Researcher: The target is the bacterial UPF0235 protein DD641_09255, and the binder is a nanobody, numbered sequentially along its chain.

Target: MKKSDSSRSSKYPFLSSTEHGIILKLYIQPAASKNEIAGMHGGRLKIKLISLPVEGAANKLLIEFLAKTLDIKKRVITILHGMKAREKSVKIEGVSAEHLGDKLKNLLSV

Starting design: EVQLVESGGGLVQAGGSLRLSCVASGITISRGEMAWYRQPPGNERDWVATIKGTRTYYADSVKGRFTVSRDNAKNTLYLQMNSLEPEDTATYYCWDFSSNIWGQGTLVTVSS

Predicted starting complex, target first:
């Protein structure tokens, strides 16, 4: 009939499901004082990283942070877009969107 | 239970204005993070505007034309849309961060 995903949906706007995994939409703030999930930035989940402002260093640290924080293996985490940008999209395999979203939201201080 | 109900959508000529409302029940929205999203026909849902406390944020495509606000006494989130363009045609949804609840949406059609 029509799309029903908009009402009472438990979908998080920083996540989308694909047949190959969950896409996590991120905004990365490097050179922070600590690694943390820091709320929302323009529809993306904001992550602060201690990384130096050197290409590749932030990406490696992001993958390590996500793997540790979410208790998943680094090999199921792939940066799909934004390798050189603050706005990144990351694919995570083997986890449902609901579980991933709930876990990420619970890690926020509020 | 938490509910968000949008209203105010309709058909408007290019250059016109509309104000959307999102009435919340089951939660108090006074300082929480809330946002407007839109889904153009046949496309994915896109972020439009966010209010968090007293701070507001906008997608580049709507800056200067759209204003998000809330009225704590009415527990209502608003989106004032000015200088509407056909590309603004979409179903507009409000979203509450803390509850992760979406409204059912309100359709805005902008004709040229």
């Amino acid at each position: 009939m029509k799309k029903s995903d908009s009402s009472r949906s438990s979908k998080y706007p920083f996540l989308s499901s694909t047949e190959h995994g969950i896409i996590l939409k991120l905004y990365i703030q490097p050179a922070a004082s600590k690694n943390e999930i820091a709320g929302m930035h323009g529809g993306r989940l904001k992550i602060k990283l201690i990384s130096l402002p050197v290409e590749g260093a932030a990406n490696k640290l992001l993958i390590e942070f996500l793997a540790k924080t979410l208790d998943i293996k680094k090999r199921v985490i792939t940066i799909l877009h934004g390798m050189k940008a603050r706005e990144k999209s990351v694919k995570i395999e083997g986890v449902s969107a609901e579980h991933l979203g709930d876990k990420l939201k619970n890690l926020l201080s509020v | 239970e938490v509910q968000l109900v949008e209203s105010g959508g309709g058909l408007v000529q290019a250059g016109g204005s509309l104000r959307l409302s999102c009435v919340a029940s089951g939660i108090t929205i006074s300082r929480g993070e809330m946002a407007w999203y839109r889904q153009p026909p046949g496309n994915e849902r896109d972020w439009v505007a966010t209010i968090k406390g007293t701070r507001t944020y906008y997608a580049d495509s709507v800056k200067g034309r759209f204003t998000v606000s809330r009225d704590n006494a009415k527990n209502t989130l608003y989106l004032q849309m000015n200088s509407l363009e056909p590309e603004d045609t979409a179903t507009y949804y409000c979203w509450d961060f803390s509850s992760n609840i979406w409204g059912q949406g309100t359709l805005v059609t902008v004709s040229s």

How does it sit?

Modeller: Every structure and outcome here is computed, and none rests on a binding measurement. In the binder's CDR3, Trp95 rests on target Pro13, and Phe97 on target Met40 and Leu108. Ser98 hydrogen-bonds through backbone to target Lys105, while Asn100 lies against target Tyr12 and bonds to the Ser10 backbone. CDR1's Glu33 also touches Met40. From the framework, Gln3, Tyr37, Trp47 and Trp102 meet the target around Arg8, Lys11, Pro13, Gly42 and Gly43.

Researcher: What does Gly32Ser do in the binder's CDR1?

Modeller: It is predicted to improve binding and becomes the working design. Neither residue holds a steady target contact, but the pose shifts: Glu33 gains a hydrogen bond to the target's Met40 backbone, and Phe97 reaches target Leu45. Serine may act indirectly by restricting the loop's shape.

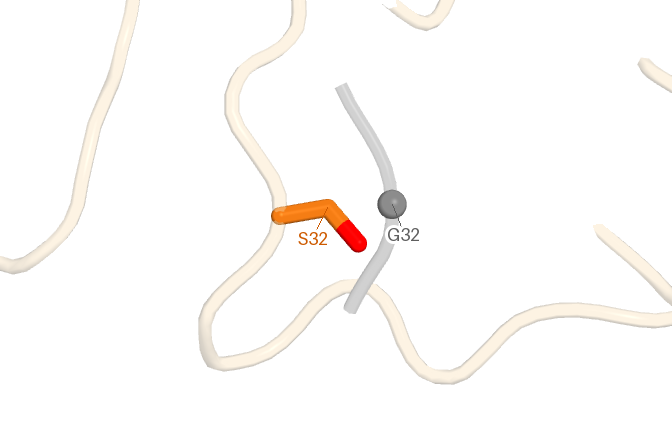
Gly32Ser, with no target residue near enough to draw; close-ups show old side chains in gray, new ones in orange and target residues in blue. Dashes in these pictures mark polar contacts in a single prediction; the text counts only contacts that most of the models share.

Researcher: And Asn100Lys in CDR3?

Modeller: The predicted effect is strongly negative. Asparagine lies against target Tyr12, whereas the lysine variant has no reliable placement. A long, charged side chain may fit that spot poorly.

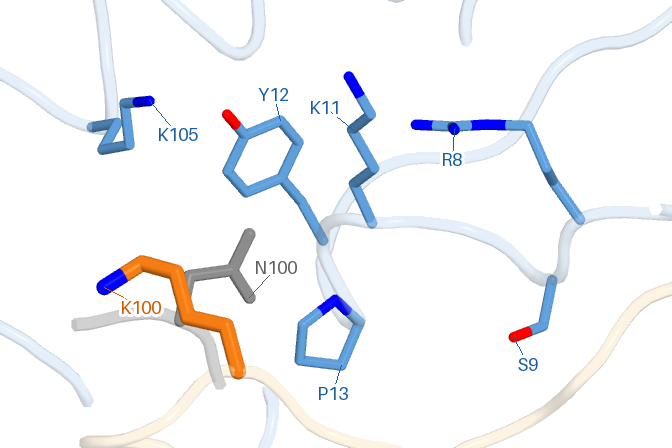
Asn100Lys with target Arg8, Lys11 and Tyr12.

Researcher: What about Trp95Arg/Phe97Leu/Asn100Phe/Ile101Val?

Modeller: That variant comes out far behind in the prediction, with no dependable pose. It replaces CDR3 side chains covering target Tyr12, Pro13, Met40 and Leu45. Losing two aromatic rings could matter, but the swaps cannot be judged separately.

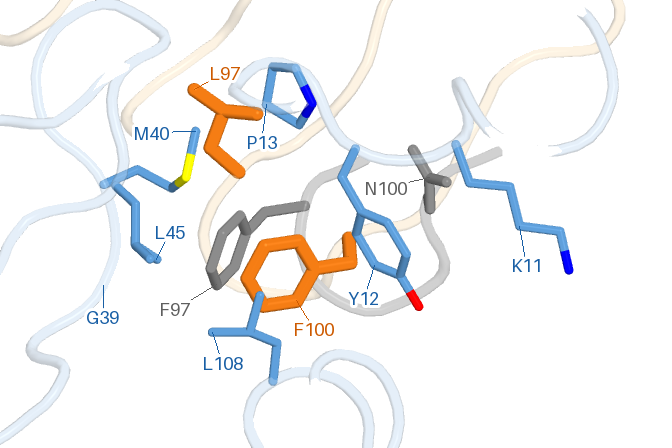
Phe97Leu and Asn100Phe with target Tyr12, Pro13, Met40 and Leu45.

Researcher: How does Phe97Tyr fare?

Modeller: It is predicted to bind far worse, and its position on the target becomes uncertain. Phenylalanine sits among target Gly39, Met40, Leu45 and Leu108. That largely nonpolar patch probably has neither room nor a partner for an added hydroxyl.

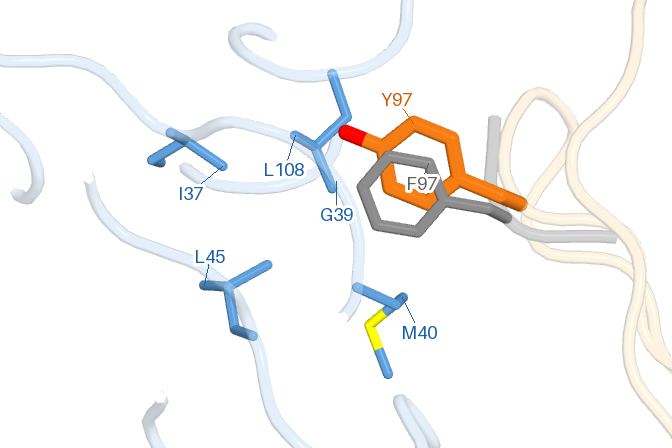
Phe97Tyr with target Gly39, Met40, Leu45 and Leu108.

Researcher: What happens with Ile101Trp, also in CDR3?

Modeller: This swap is predicted to impair binding. Isoleucine has no lasting target contact here, while tryptophan reaches target Arg8. The added contact doesn't explain the loss, though the bulk might disturb the loop.

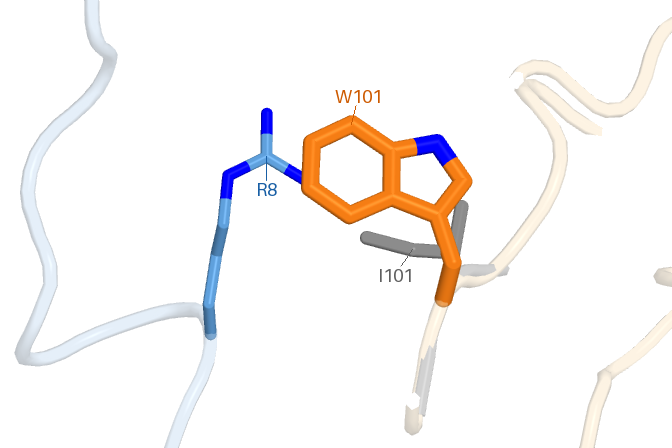
Ile101Trp with target Arg8.

Researcher: Consider Trp95Ser/Phe97Val/Ser98His/Asn100Leu.

Modeller: The set is predicted to be severely damaging, and no convincing complex forms. Serine and valine presumably cannot fill the space the two rings occupy around target Met40, although the other swaps may contribute.

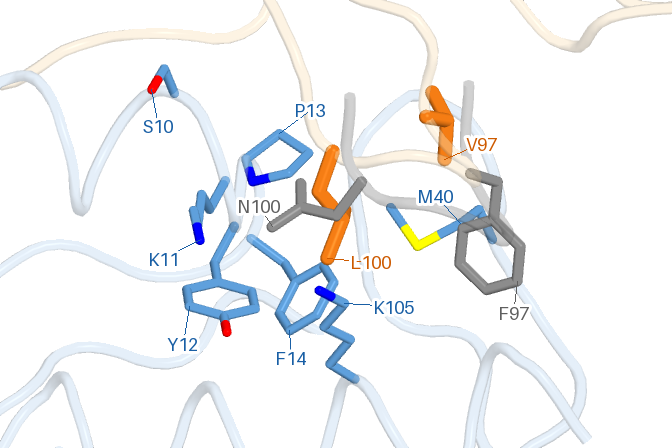
Asn100Leu and Phe97Val with target Tyr12, Pro13 and Met40.

Researcher: And Phe97Met?

Modeller: It comes out behind in the prediction. Methionine still touches target Gly39 and Met40 but loses Leu45 and Leu108. Its nonpolar character seems enough to hold a pose, yet the flexible chain covers less of the patch than the ring.

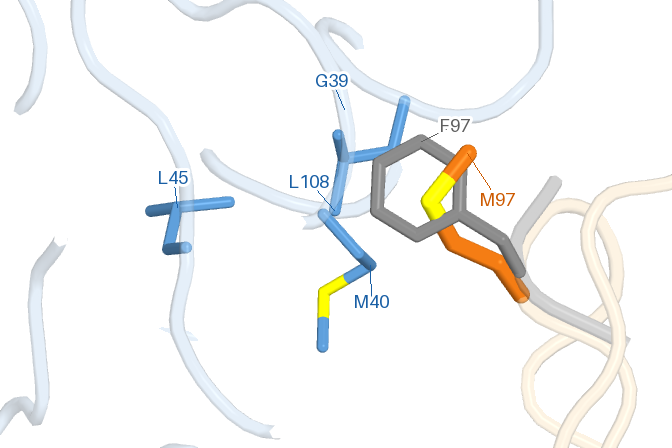
Phe97Met with target Gly39, Met40, Leu45 and Leu108.

Researcher: What does Thr28Asn/Glu33Gln/Ser98Val/Asn100Asp give?

Modeller: A design predicted to bind much worse, with no trustworthy pose. In the working design, Glu33 meets target Gly39 and Met40, and Asn100 meets Tyr12. Ser98 only grazes the target and Thr28 has no steady contact. No single swap can be blamed.

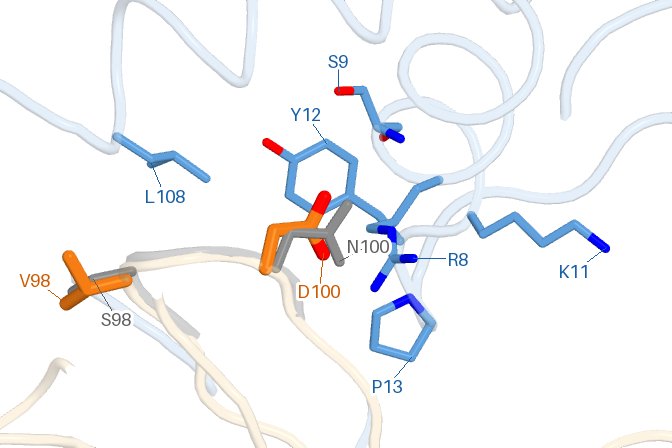
Asn100Asp and Ser98Val with target Arg8, Tyr12 and Leu108.

Researcher: How about Trp95Met?

Modeller: Its predicted effect is sharply negative, leaving the placement unresolved. Tryptophan spans target Pro13 and Met40. Its broad, flat ring likely supplies a surface that a slender methionine cannot.

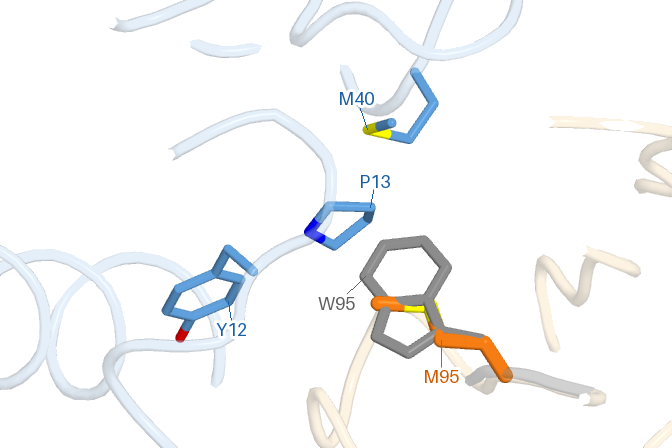
Trp95Met with target Tyr12, Pro13 and Met40.

Researcher: And Lys52Arg/Phe97Ser/Ser98Pro/Ile101Gly?

Modeller: Together they are predicted to impair binding heavily, and no reliable pose emerges. CDR2's Lys52 only brushes target Ala38, whereas Phe97 fills the nonpolar patch. Losing that ring is a plausible cause, but proline and glycine could also reshape CDR3.

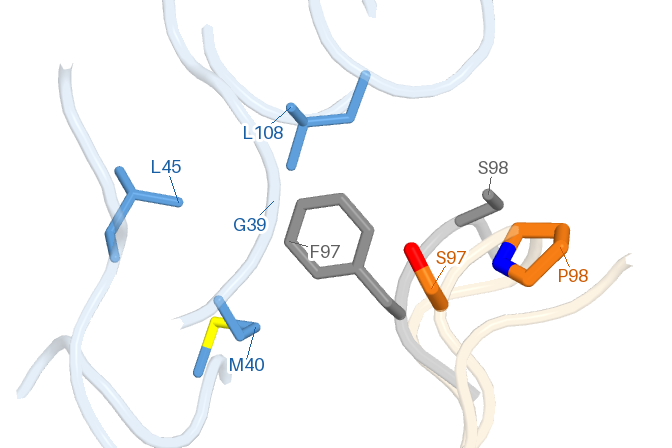
Phe97Ser and Ser98Pro with target Met40, Leu45 and Leu108.

Researcher: What is the outcome for Asn100His?

Modeller: It falls far behind in the prediction. Asparagine's contact with target Tyr12 gives way to an uncertain pose. Taken with lysine, this suggests the site suits a compact, neutral amide, and polarity alone is not enough.

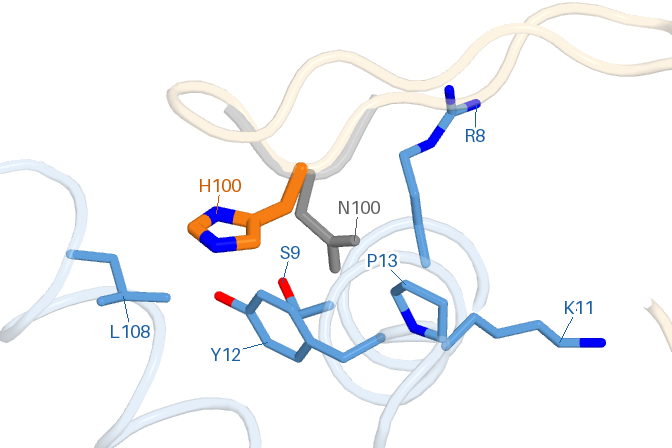
Asn100His with target Arg8, Lys11 and Tyr12.

Researcher: What does Tyr57Asp do in CDR2?

Modeller: It is predicted to be advantageous, and joins Gly32Ser in the working design. Neither tyrosine nor aspartate touches the target steadily at this stage, so the contacts leave the gain unexplained.

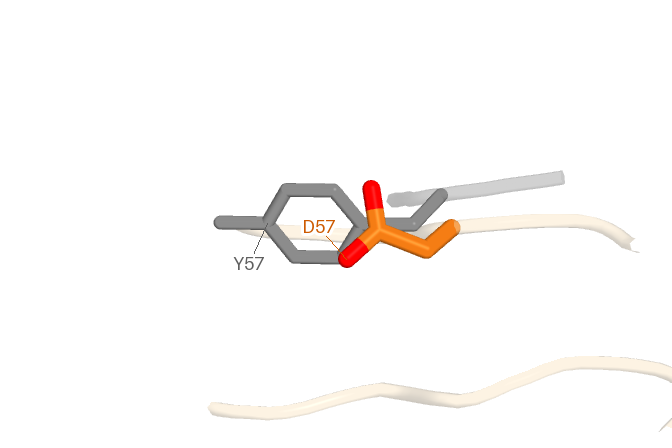
Tyr57Asp, with no target residue near enough to draw.

Researcher: And Ser98Gly?

Modeller: It is predicted to be tolerated, with no clear gain, so the working design keeps serine. Serine skims target Leu108 and Ser109, and glycine skims only Leu108. The side chain appears to contribute little.

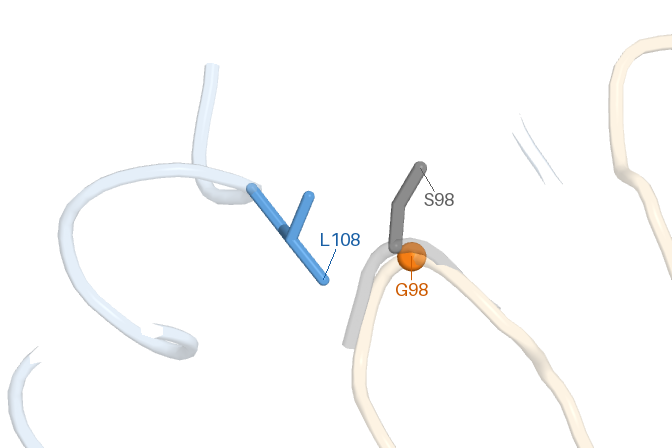
Ser98Gly with target Leu108.

Researcher: How does Phe97His compare?

Modeller: It is predicted to bind far worse, without a settled pose. Histidine keeps a ring, but a smaller, polar one, probably ill suited to the target's Met40, Leu45 and Leu108, where phenylalanine nestles.

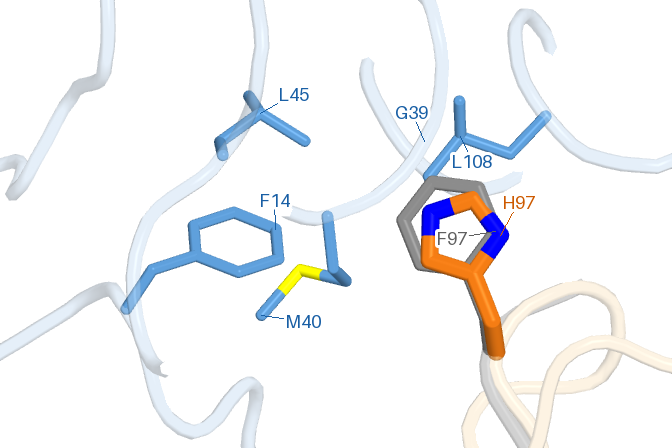
Phe97His with target Phe14, Met40, Leu45 and Leu108.

Researcher: What about Ile101Thr?

Modeller: Predicted binding is essentially unchanged, and isoleucine stays. Neither residue keeps a target contact in this comparison. Threonine is branched like isoleucine and may preserve the loop's shape in a way tryptophan does not.

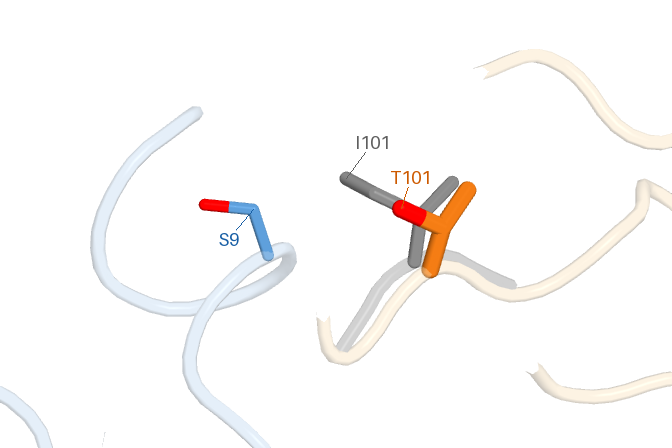
Ile101Thr with target Ser9.

Researcher: What comes of Glu33Ile/Lys52Gln/Thr56Ile/Ser98Gly?

Modeller: The predicted effect is positive, and all four enter the working design. Ile33 keeps contact with target Met40, giving up glutamate's backbone hydrogen bond and its contact with Gly39. Where lysine only brushed target Ala38, Gln52 bonds to the backbones of Ala38 and Met40. Position 56 still has no steady contact, and 98 remains marginal. The binder's Trp47, Thr50 and Asp57 also gain hydrogen bonds to the target's Gly42 backbone.

An amide can both donate and accept hydrogen bonds, which suits an exposed strand edge, and isoleucine suits a methionine neighbour. Still, the credit belongs to the set, since only Ser98Gly appears alone, and there it is neutral.

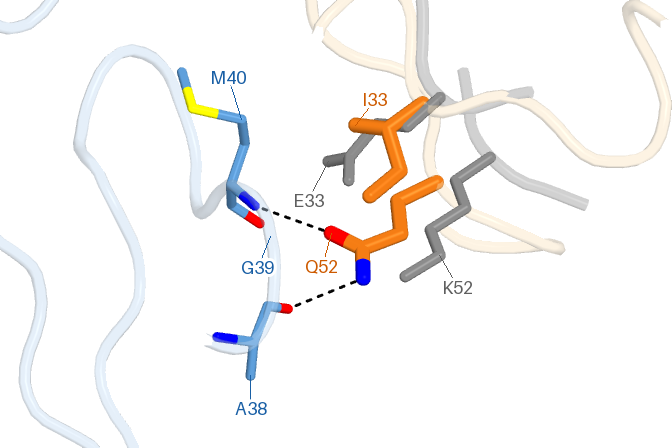
Glu33Ile and Lys52Gln with target Ala38, Gly39 and Met40.

Researcher: And Arg55Lys/Asp57Glu/Trp95Phe/Ser99Asp?

Modeller: This combination is predicted to be very damaging, with no credible placement. Beforehand, Arg55 bonds to target His41, Asp57 bonds to the Gly42 backbone, and Trp95 covers Pro13, Phe14 and Met40; Ser99 has no steady contact. Shrinking the ring at 95 may hurt, as the methionine result suggests, but its share is unknown.

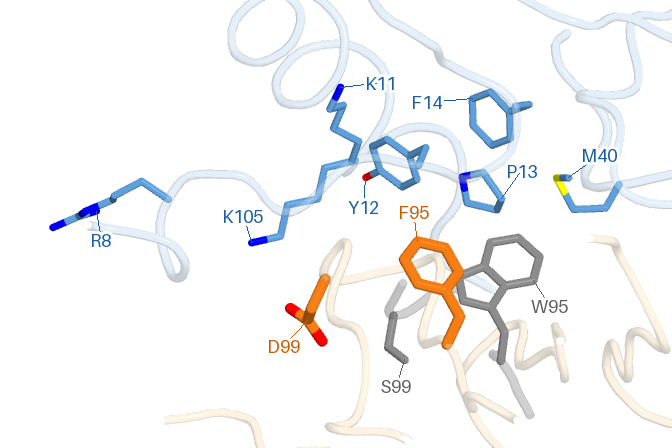
Trp95Phe and Ser99Asp with target Pro13, Phe14, Met40 and Lys105.

Researcher: What does Arg55Gln do in CDR2?

Modeller: It comes out about level in the prediction, so arginine stays. Glutamine loses the packing and hydrogen bond with target His41, and the binder's Asn100 loses a bond to the target's Arg8 backbone. However, the swap removes a positive charge near target Lys46, which may offset those losses.

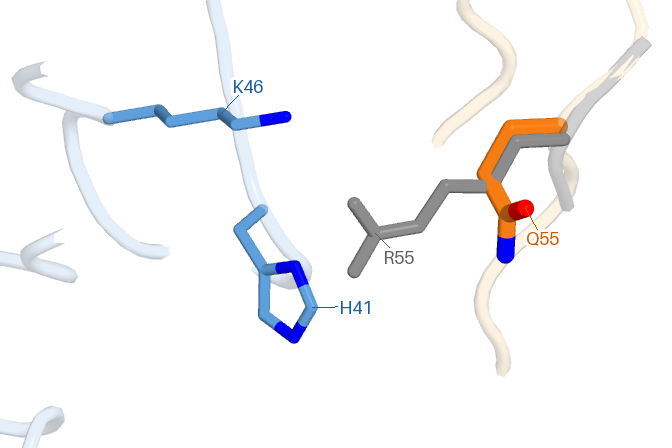
Arg55Gln with target His41 and Lys46.

Researcher: Which design is best overall?

Modeller: The one carrying Gly32Ser/Glu33Ile/Lys52Gln/Thr56Ile/Tyr57Asp/Ser98Gly. It is predicted to bind far better than the start, with a confidently modelled interface.

Final design: EVQLVESGGGLVQAGGSLRLSCVASGITISRSIMAWYRQPPGNERDWVATIQGTRIDYADSVKGRFTVSRDNAKNTLYLQMNSLEPEDTATYYCWDFGSNIWGQGTLVTVSS

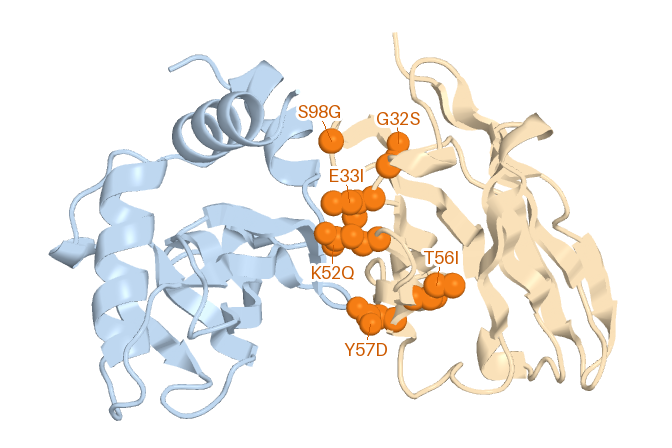
The final complex, with the target in pale blue, the binder in pale orange and side chains changed from the start as orange spheres.

Researcher: So what does this target want from a binder?

Modeller: The predictions favor a large aromatic core in CDR3: Trp95 over the target's Pro13, Phe14 and Met40, and Phe97 against its Met40, Leu45 and Leu108. They also favor the compact Asn100 beside target Tyr12. Framework Tyr37 and Trp102 add packing on target Pro13, though neither is varied.

Around that core, the favored design places nonpolar Ile33 on target Met40 and uses Trp47, Thr50, Gln52 and Asp57 to hydrogen-bond the target backbone at Ala38, Met40 and Gly42. That arrangement is supported only as a group. Ser32 and Asp57 each help the prediction on their own, apparently indirectly, while positions 55, 98 and 101 accept some change.

The predictions argue against polar rings at 97, methionine at 95 or 97, lysine or histidine at 100, and tryptophan's bulk at 101.